Substitutions in a nanobody against a Rubrivirga response regulator

The target was a response regulator transcription factor from an unclassified Rubrivirga, possibly a single domain of it.

Target sequence: MLSSPHRVFLVEDHPVMREAYAALLATEPRLVLSQSVETAEEALDALRETPCDLVLTDLRLPGMSGVDLVRRLSEERPGLPALVISAHHEEVYARRALEAGAARFLPKQGLAARLVSVILEVLDEETPEAAFIASSGG

Starting nanobody, numbered sequentially along the chain: DVQLVESGGGVVQPGGSLRLSCVASGYTDDDLIMGWYRQAPGKEREKVAHIFIGGIILYADSAKGRFTISRDESKNTVYLQMNSLRPEDTAAYYCRAFDDEDKSEYWGQGTLVTVSS

A model of the two together, with the target as the first chain:
């Protein structure tokens, strides 16, 4: 018997980056990219109707930022983990994302080696409480 | 602004090899997404290979197994090693860069590759 893969919801405004994330997630049969949208506003609307197991958002989006999205999701969908991805290592943004409720903040540098494992850690291999404590200690 | 300069194009016989280079200048950060497109006469520009921040590499089906993209991050240089070249690979090859931070896209002027006897 095969279990269903975990559903990842992607928020990324650039099609080249959406393609890159899709290719990376496709390397892991336990994960599936179930939907992608271009803005945080679209994500909030879609997530009211669509179940998913984890949200993956870019930090920089048109309109509402990825950090703002995570803050809204923490209020509206407690228990739904969110990861914030950024092109740069910046401690200020990492702290803001974790304070807003992100399970992790990940720089894009080194992402090919880390993203799948970090997603699985958040979903299956660690308790939400342990992950939350690690995120808020950052 | 980013400027891209391609080099390494030329004329080669079928089965031969070429190595293309693309140097990005005028950029102070080292986080460009870079890759190669090509355009044969009368056809639309098509993806060949990309290397992304974080080491993700994507190849078009036509390039898999024959072409290799690599990057020298300290110099903002991307290479395309093309082996087992075929006449169908004849095209202008363009370097493309994308700055994920400000979402800007840049293109080079192109370097011509001709595969013929």
């Amino acid at each position: 018997m095969l279990s269903s893969p975990h559903r990842v919801f992607l928020v990324e405004d650039h099609p080249v980056m959406r393609e890159a994330y899709a290719a990376l997630l496709a390397t892991e049969p336990r994960l599936v990219l179930s939907q992608s949208v271009e803005t945080a506003e679209e994500a909030l609307d879609a997530l009211r109707e669509t179940p998913c197991d984890l949200v993956l958002t870019d930090l920089r989006l048109p309109g509402m930022s990825g950090v703002d999205l995570v803050r809204r999701l923490s209020e509206e969908r407690p228990g739904l983990p969110a990861l914030v991805i950024s092109a740069h290592h910046e401690e200020v943004y990492a702290r803001r994302a974790l304070e807003a409720g992100a399970a992790r903040f990940l720089p894009k540098q080194g992402l090919a080696a880390r993203l799948v494992s970090v997603i699985l850690e958040v979903l299956d291999e660690e308790t939400p409480e342990a992950a939350f404590i690690a995120s808020s200690g950052g | 602004d980013v400027q891209l300069v391609e080099s390494g194009g030329g004329v080669v016989q079928p089965g031969g090899s070429l190595r293309l280079s693309c140097v990005a200048s005028g950029y102070t950060d080292d986080d460009l997404i870079m890759g190669w497109y090509r355009q044969a006469p009368g056809k639309e520009r098509e993806k060949v290979a990309h290397i992304f921040i974080g080491g993700i590499i994507l190849y078009a089906d036509s390039a898999k197994g024959r072409f290799t993209i690599s990057r020298d991050e300290s110099k903002n240089t991307v290479y395309l090693q093309m082996n087992s070249l075929r006449p169908e690979d004849t095209a202008a090859y363009y370097c493309r860069a994308f700055d994920d931070e400000d979402k800007s896209e840049y293109w080079g002027q192109g370097t011509l590759v001709t595969v013929s006897s």

All structures and effects on binding are computed estimates, untested by experiment.

The first candidate combined F52L in the binder's CDR2 loop with F98S in CDR3. The starting design had no dependable placement on the target, so neither phenylalanine had known partners. Introducing the pair was predicted to leave affinity about the same. The placement stayed uncertain, and the starting design remained the best so far.

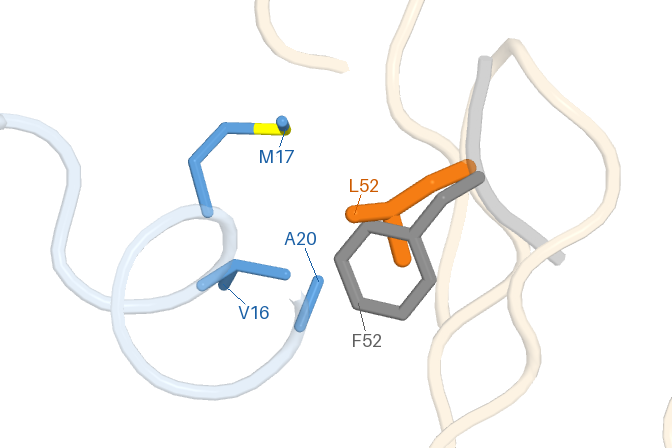
F52L near target Val16, Met17 and Ala20, with the old side chain in gray, the new one in orange and target residues in blue. Only one of the repeated predictions is pictured each time, with dashes for its possible hydrogen bonds; the text follows the consensus of the predictions, so the two can differ.

The next candidate changed Phe52 and Gly54 of CDR2, neither with assignable contacts, through F52Q and G54F. With these substitutions, predicted affinity fell. One made an aromatic position polar and the other put a ring where there had been no side chain, but their effects could not be separated.

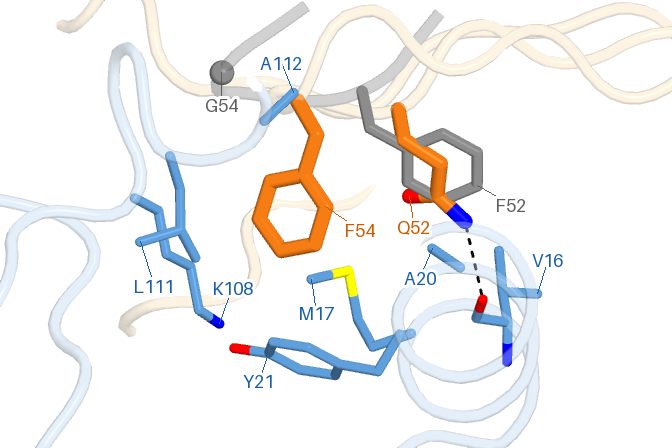
G54F and F52Q with target residues including Val16, Met17, Tyr21 and Lys108.

F98Y added a hydroxyl to the CDR3 ring, whose partners were still unknown. After this substitution, the binder was expected to bind much as before. The model again settled on no clear arrangement, and the change was set aside.

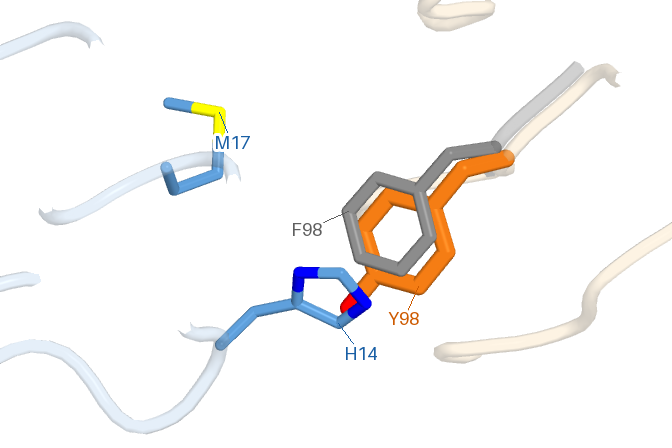
F98Y beside target His14 and Met17.

I53V shortened a CDR2 side chain and K103R exchanged one positive residue for another in CDR3, both at positions without established contacts. The variant showed essentially unchanged predicted binding. Both changes were chemically conservative, and neither was kept.

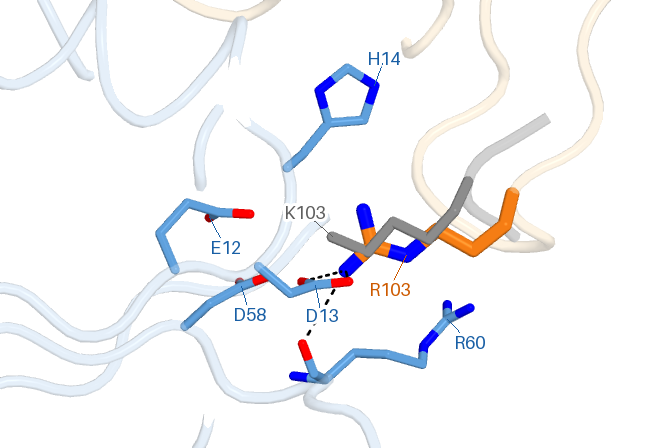
K103R with target Glu12, Asp13, His14, Asp58 and Arg60.

G55M and F98W enlarged Gly55 in CDR2 and Phe98 in CDR3, which had no defined partners. Introducing them kept the computed affinity roughly level. The extra hydrophobic surface did not give the binder a definite seat on the target.

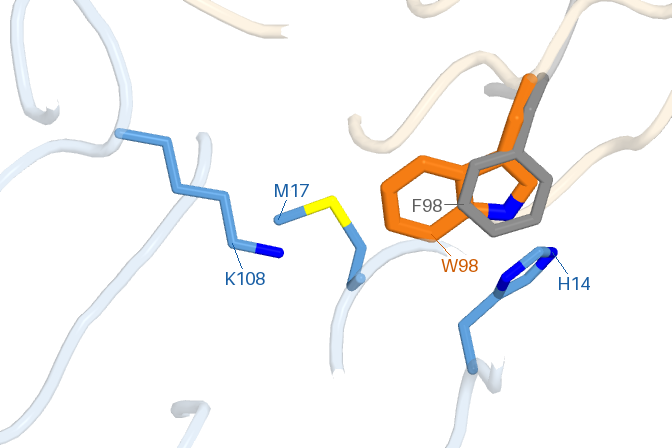
F98W near target His14, Met17 and Lys108.

Another candidate brought together G54Y and I56K in CDR2 with F98Y, again replacing residues whose contacts were unresolved. With all three, modelled affinity dropped. F98Y alone had been neutral, so the CDR2 changes were the likelier cause, though no trustworthy contacts showed why.

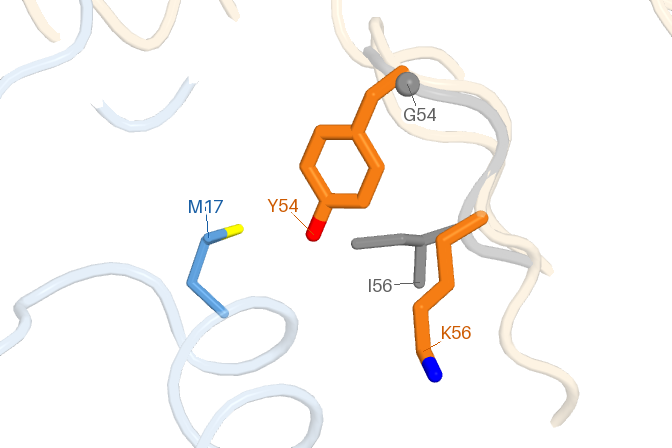
G54Y and I56K with target Met17, the old binder laid onto the new pose.

G54H and F98A added a ring at binder position 54 and removed one at 98, with the original partners still undetermined. After these substitutions, the binder was predicted to bind more loosely. Every ring tried at 54 had now accompanied a loss, although always alongside other changes.

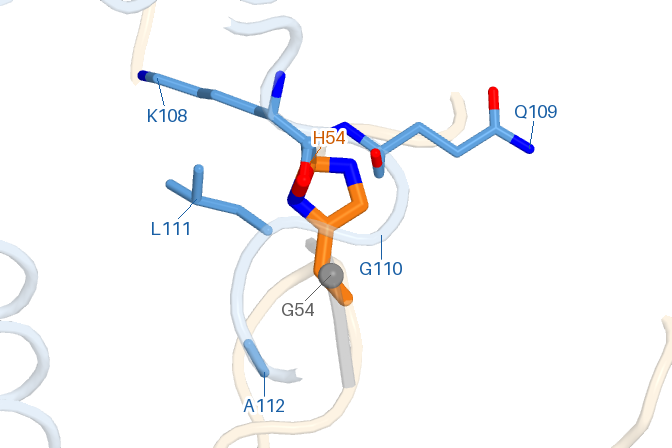
G54H beside the target stretch from Lys108 to Ala112.

I56T replaced the binder's Ile56, which had no reliable contacts, with a smaller, polar residue. The variant showed poorer predicted binding. Its placement was still unsettled, but the loss from this single substitution suggested that position 56 preferred a nonpolar side chain.

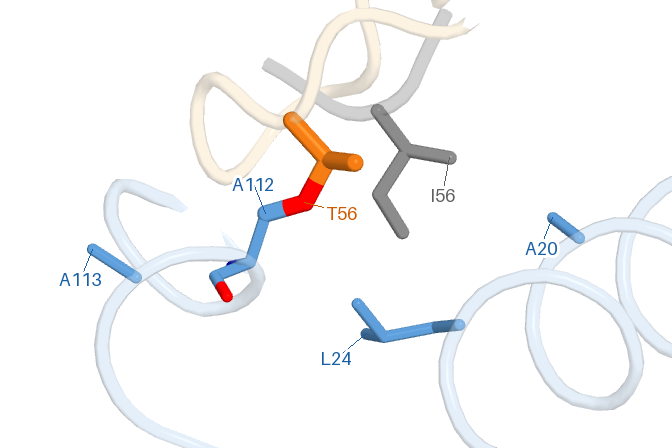
I56T with target Ala20, Leu24, Ala112 and Ala113.

I57T made the same exchange at the neighbouring CDR2 residue, also without known partners. Introducing it left the expected affinity about where it was. Position 57 seemed less sensitive than 56, though the models were too uncertain to say why.

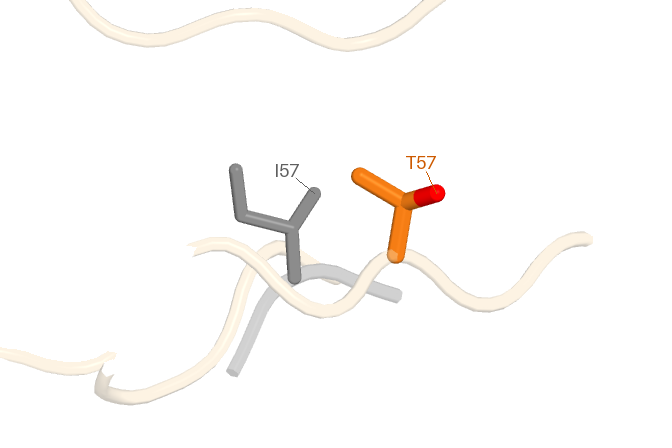
I57T, with no target residue close enough to be drawn.

G54K and D100A added a positive charge to CDR2 and removed a negative one from CDR3, at residues not yet tied to any target site. With the pair, predicted affinity held roughly steady. Either lysine was tolerated at 54 or the two effects offset each other, and the unresolved complex could not distinguish these readings.

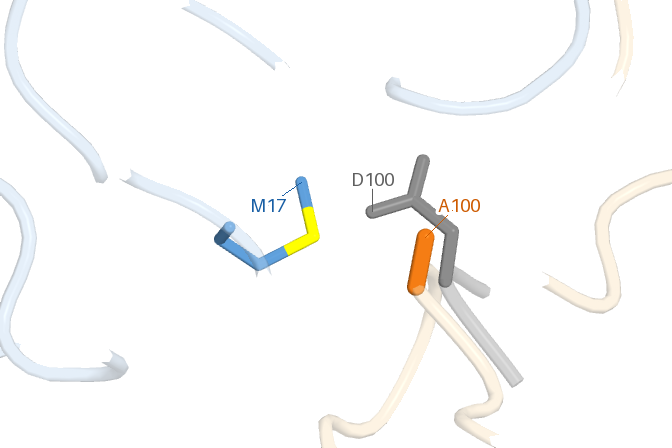
D100A with target Met17, the old binder laid onto the new pose.

D29Q in CDR1 and R96E in CDR3 altered two charged residues without identifiable contacts. After these substitutions, the binder was computed to bind about as before. Gln29 only grazed target His88 and Glu96 found no consistent partner, so there was little sign of a useful interaction. The starting design was still the best so far.

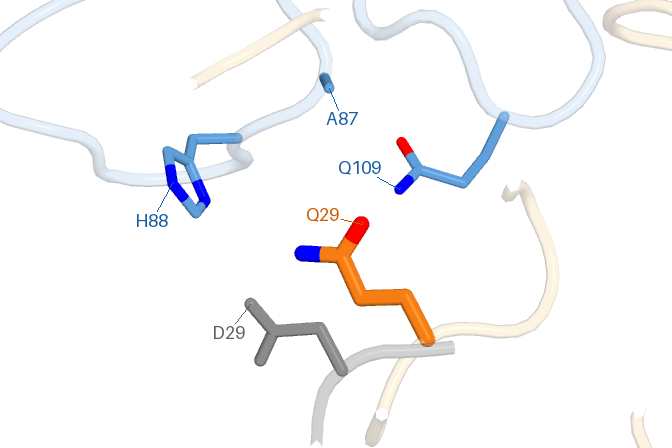
D29Q near target Ala87, His88 and Gln109.

E101I replaced an acidic CDR3 residue, whose partners were undefined, with a branched hydrophobic one. The variant showed better predicted binding and became the best design so far. Ile101 rested against target His88. Nonpolar contact may have helped seat the loop, as may the loss of a negative charge from a loop that approached target Glu12 and Asp58.

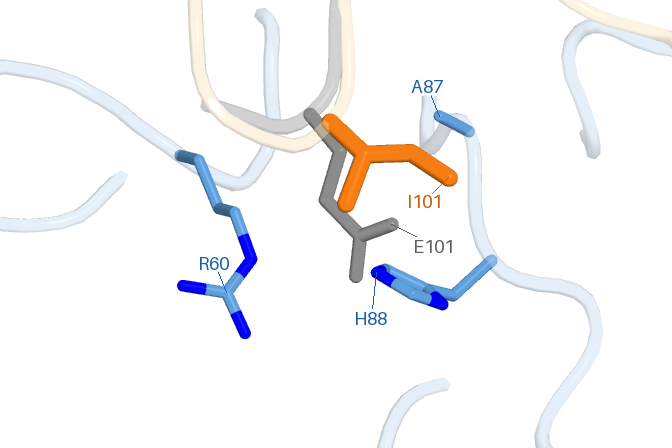
E101I with target Arg60, Ala87 and His88.

The following candidate added I53L, F98Y and D100N to that design. Binder Ile53 had touched target Lys108, and Phe98 had lain against His14 and Met17. Binder Asp100 had formed a salt bridge with Lys108, but sat close to the like charges of target Glu12 and Asp58. Introducing the three raised the predicted affinity, and all were carried forward.

The binder shifted on the target. Leu53 now met Met17, Ala20 and Tyr21 of a target helix, and Tyr98 added Val16 to the old ring's partners. Asn100 packed against target Met17 and Lys108 and hydrogen-bonded to Lys108, including through the backbone. Binder Ile33 gained Val16, Phe52 moved from Val16 to Glu19, Ile56 moved from Ala112 to Ala23, and Leu58 left Glu19. A neutral amide plausibly kept a hold on Lys108 without repelling the nearby acids, but no substitution could be credited individually.

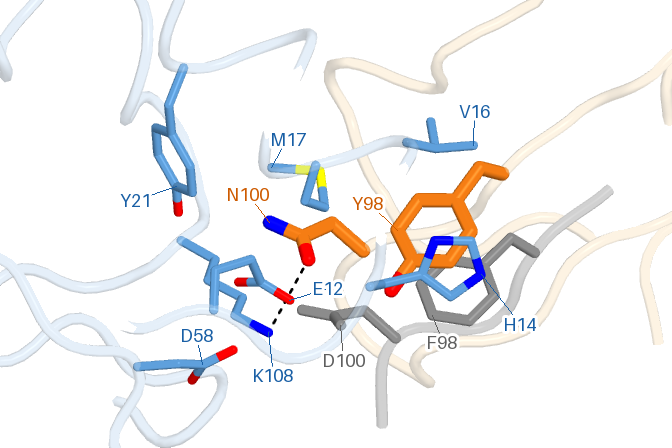
D100N and F98Y with target residues including Glu12, His14, Met17, Asp58 and Lys108.

G54M put a long side chain on binder Gly54, which had just brushed target Ala112. With this substitution, predicted affinity fell sharply, and the binder lost its defined placement. The new arrangement may have left no room there, or the loop may have needed glycine's backbone flexibility. The result agreed with the earlier losses involving rings at 54, while the neutral lysine candidate had been judged against a design already lacking a settled position.

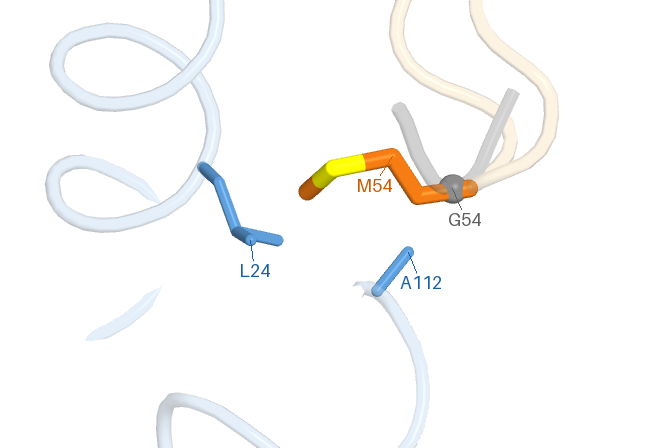
G54M with target Leu24 and Ala112, the variant laid onto the earlier design's pose.

Y98D replaced the binder tyrosine that covered target His14, Val16 and Met17. After this substitution, the binder was expected to bind more loosely, and Tyr98 stayed. Asp98 touched and hydrogen-bonded to His14 but reached neither hydrophobic residue. Binder Ile33 lost Val16 and Leu53 lost Ala20, while new contacts such as binder His50 on Val16 apparently did not compensate. The ring seemed to matter once the binder was seated, although serine had been tolerated, alongside F52L, in the unsettled starting design.

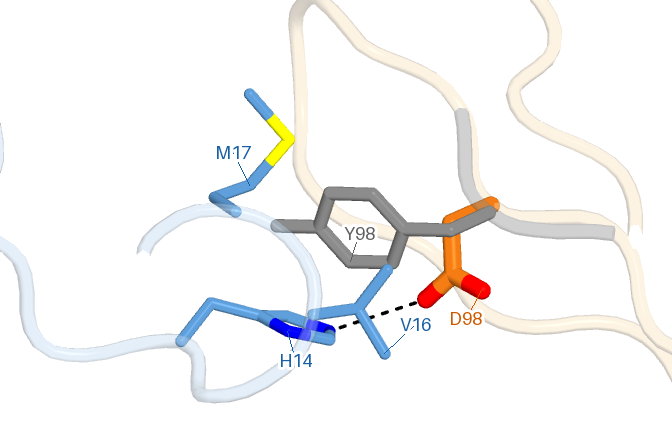
Y98D beside target His14, Val16 and Met17.

F52I, L53F and I56Y reshaped CDR2 along the target helix. Phe52 had packed against target Glu19 and Ala20, Leu53 against Met17, Ala20 and Tyr21, and Ile56 against Ala23, Leu24 and Thr27. The variant showed poorer modelled binding and was dropped. Ile52 kept only Ala20, Phe53 extended its reach to Lys108 and Leu111, and Tyr56 lay on Leu24 and Ala112. The binder moved, and its Tyr98 lost Val16 and Met17, so the reshaped loop may have gained contacts at the expense of CDR3.

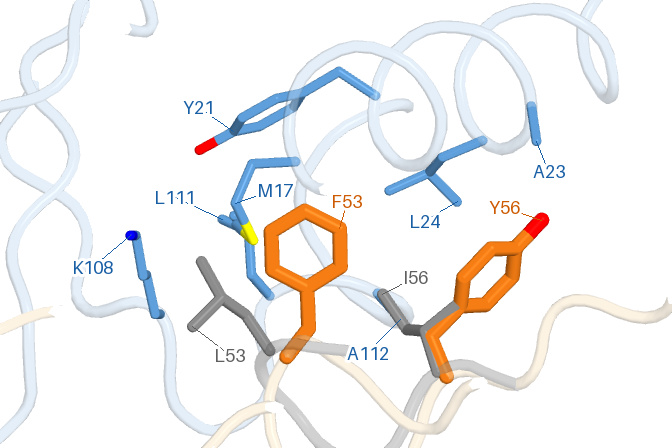
L53F and I56Y with target residues including Met17, Tyr21, Leu24 and Leu111, the old binder laid onto the new pose.

F52P changed only the binder ring that lay across target Glu19 and Ala20. Introducing it lowered the predicted affinity, and it was not kept. Pro52 touched Val16 and Ala20 in a shifted complex. Binder Asp31 gained a hydrogen bond to the backbone of target His88, but Ile56 left Ala23, and Tyr98 again lost Val16 and Met17. Phenylalanine probably helped hold this alignment on the helix, and proline may also have constrained the loop.

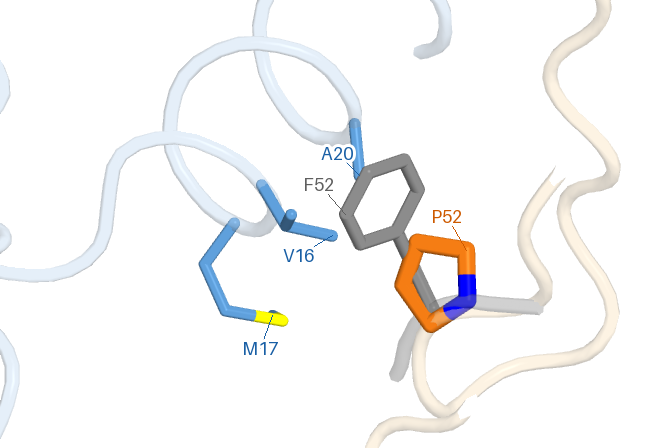
F52P with target Val16, Met17 and Ala20, the old binder laid onto the new pose.

I33V in CDR1 and I56V in CDR2 each trimmed one carbon. Ile33 had touched target Val16 and Met17, and Ile56 had touched Ala23, Leu24 and Thr27. With both substitutions, predicted affinity rose, and they were retained. Val33 kept only Val16 and Val56 only Ala23. Binder Asn100 gained a hydrogen bond to target Tyr21, while Lys103 stopped packing against Arg60. Smaller side chains that stayed nonpolar, unlike the earlier threonine at 56, may have let the loops settle better, but neither change was tested alone.

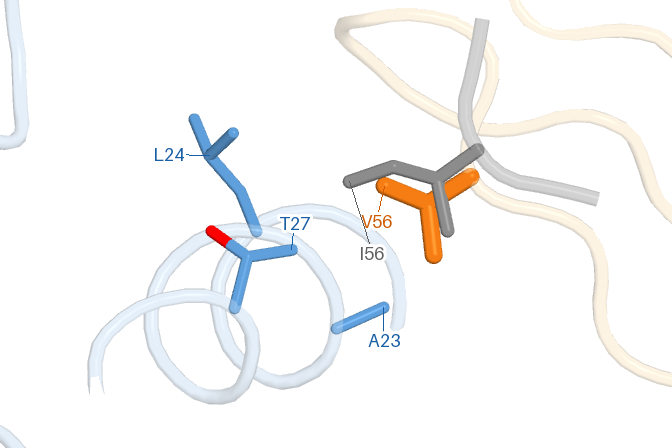
I56V with target Ala23, Leu24 and Thr27.

This last candidate was the best overall, carrying I33V, I53L, I56V, F98Y, D100N and E101I. It was predicted to bind far better than the start, with moderate confidence in the modelled interface.

Final sequence: DVQLVESGGGVVQPGGSLRLSCVASGYTDDDLVMGWYRQAPGKEREKVAHIFLGGVILYADSAKGRFTISRDESKNTVYLQMNSLRPEDTAAYYCRAYDNIDKSEYWGQGTLVTVSS

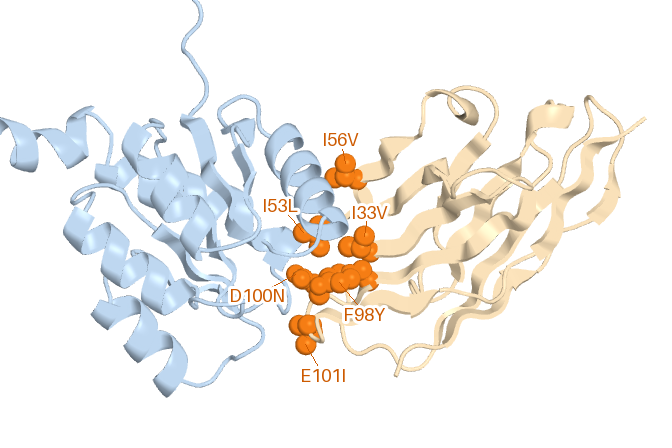
The final complex, with the target in pale blue, the binder in pale orange and side chains that differ from the start as orange spheres.

Taken together, the predictions favored nonpolar coverage of the target helix running from Val16 to Leu24. Binder Phe52 lay across Glu19, Ala20 and Ala23, and Leu53 against Met17, Ala20, Tyr21 and Leu24, flanked by compact valines at 33 and 56. An aromatic residue at 98 covered target His14 and Met17. Near target Lys108, the models favored a neutral hydrogen-bonding residue at 100 and a hydrophobic one at 101, which ended up against Lys108 and Gln109.

Charged binder residues inherited from the start completed the modelled interface, although their individual worth was not isolated. Lys103 formed salt bridges with target Asp13 and Asp58 and a hydrogen bond to the Arg60 backbone, despite lying near Lys108. Framework Lys47 paired with target Glu19, Glu105 hydrogen-bonded to His14, and Arg96 rested on Val16.

Once the binder was seated, the predictions favored keeping glycine at 54 and avoiding proline at 52, aspartate at 98 and acidic residues at 100 and 101. Polar residues at 56 also fared poorly, as did the combination that put larger rings at 53 and 56. A compact fit on the helix, with CDR3 still in place on Met17, appeared to matter more than added bulk.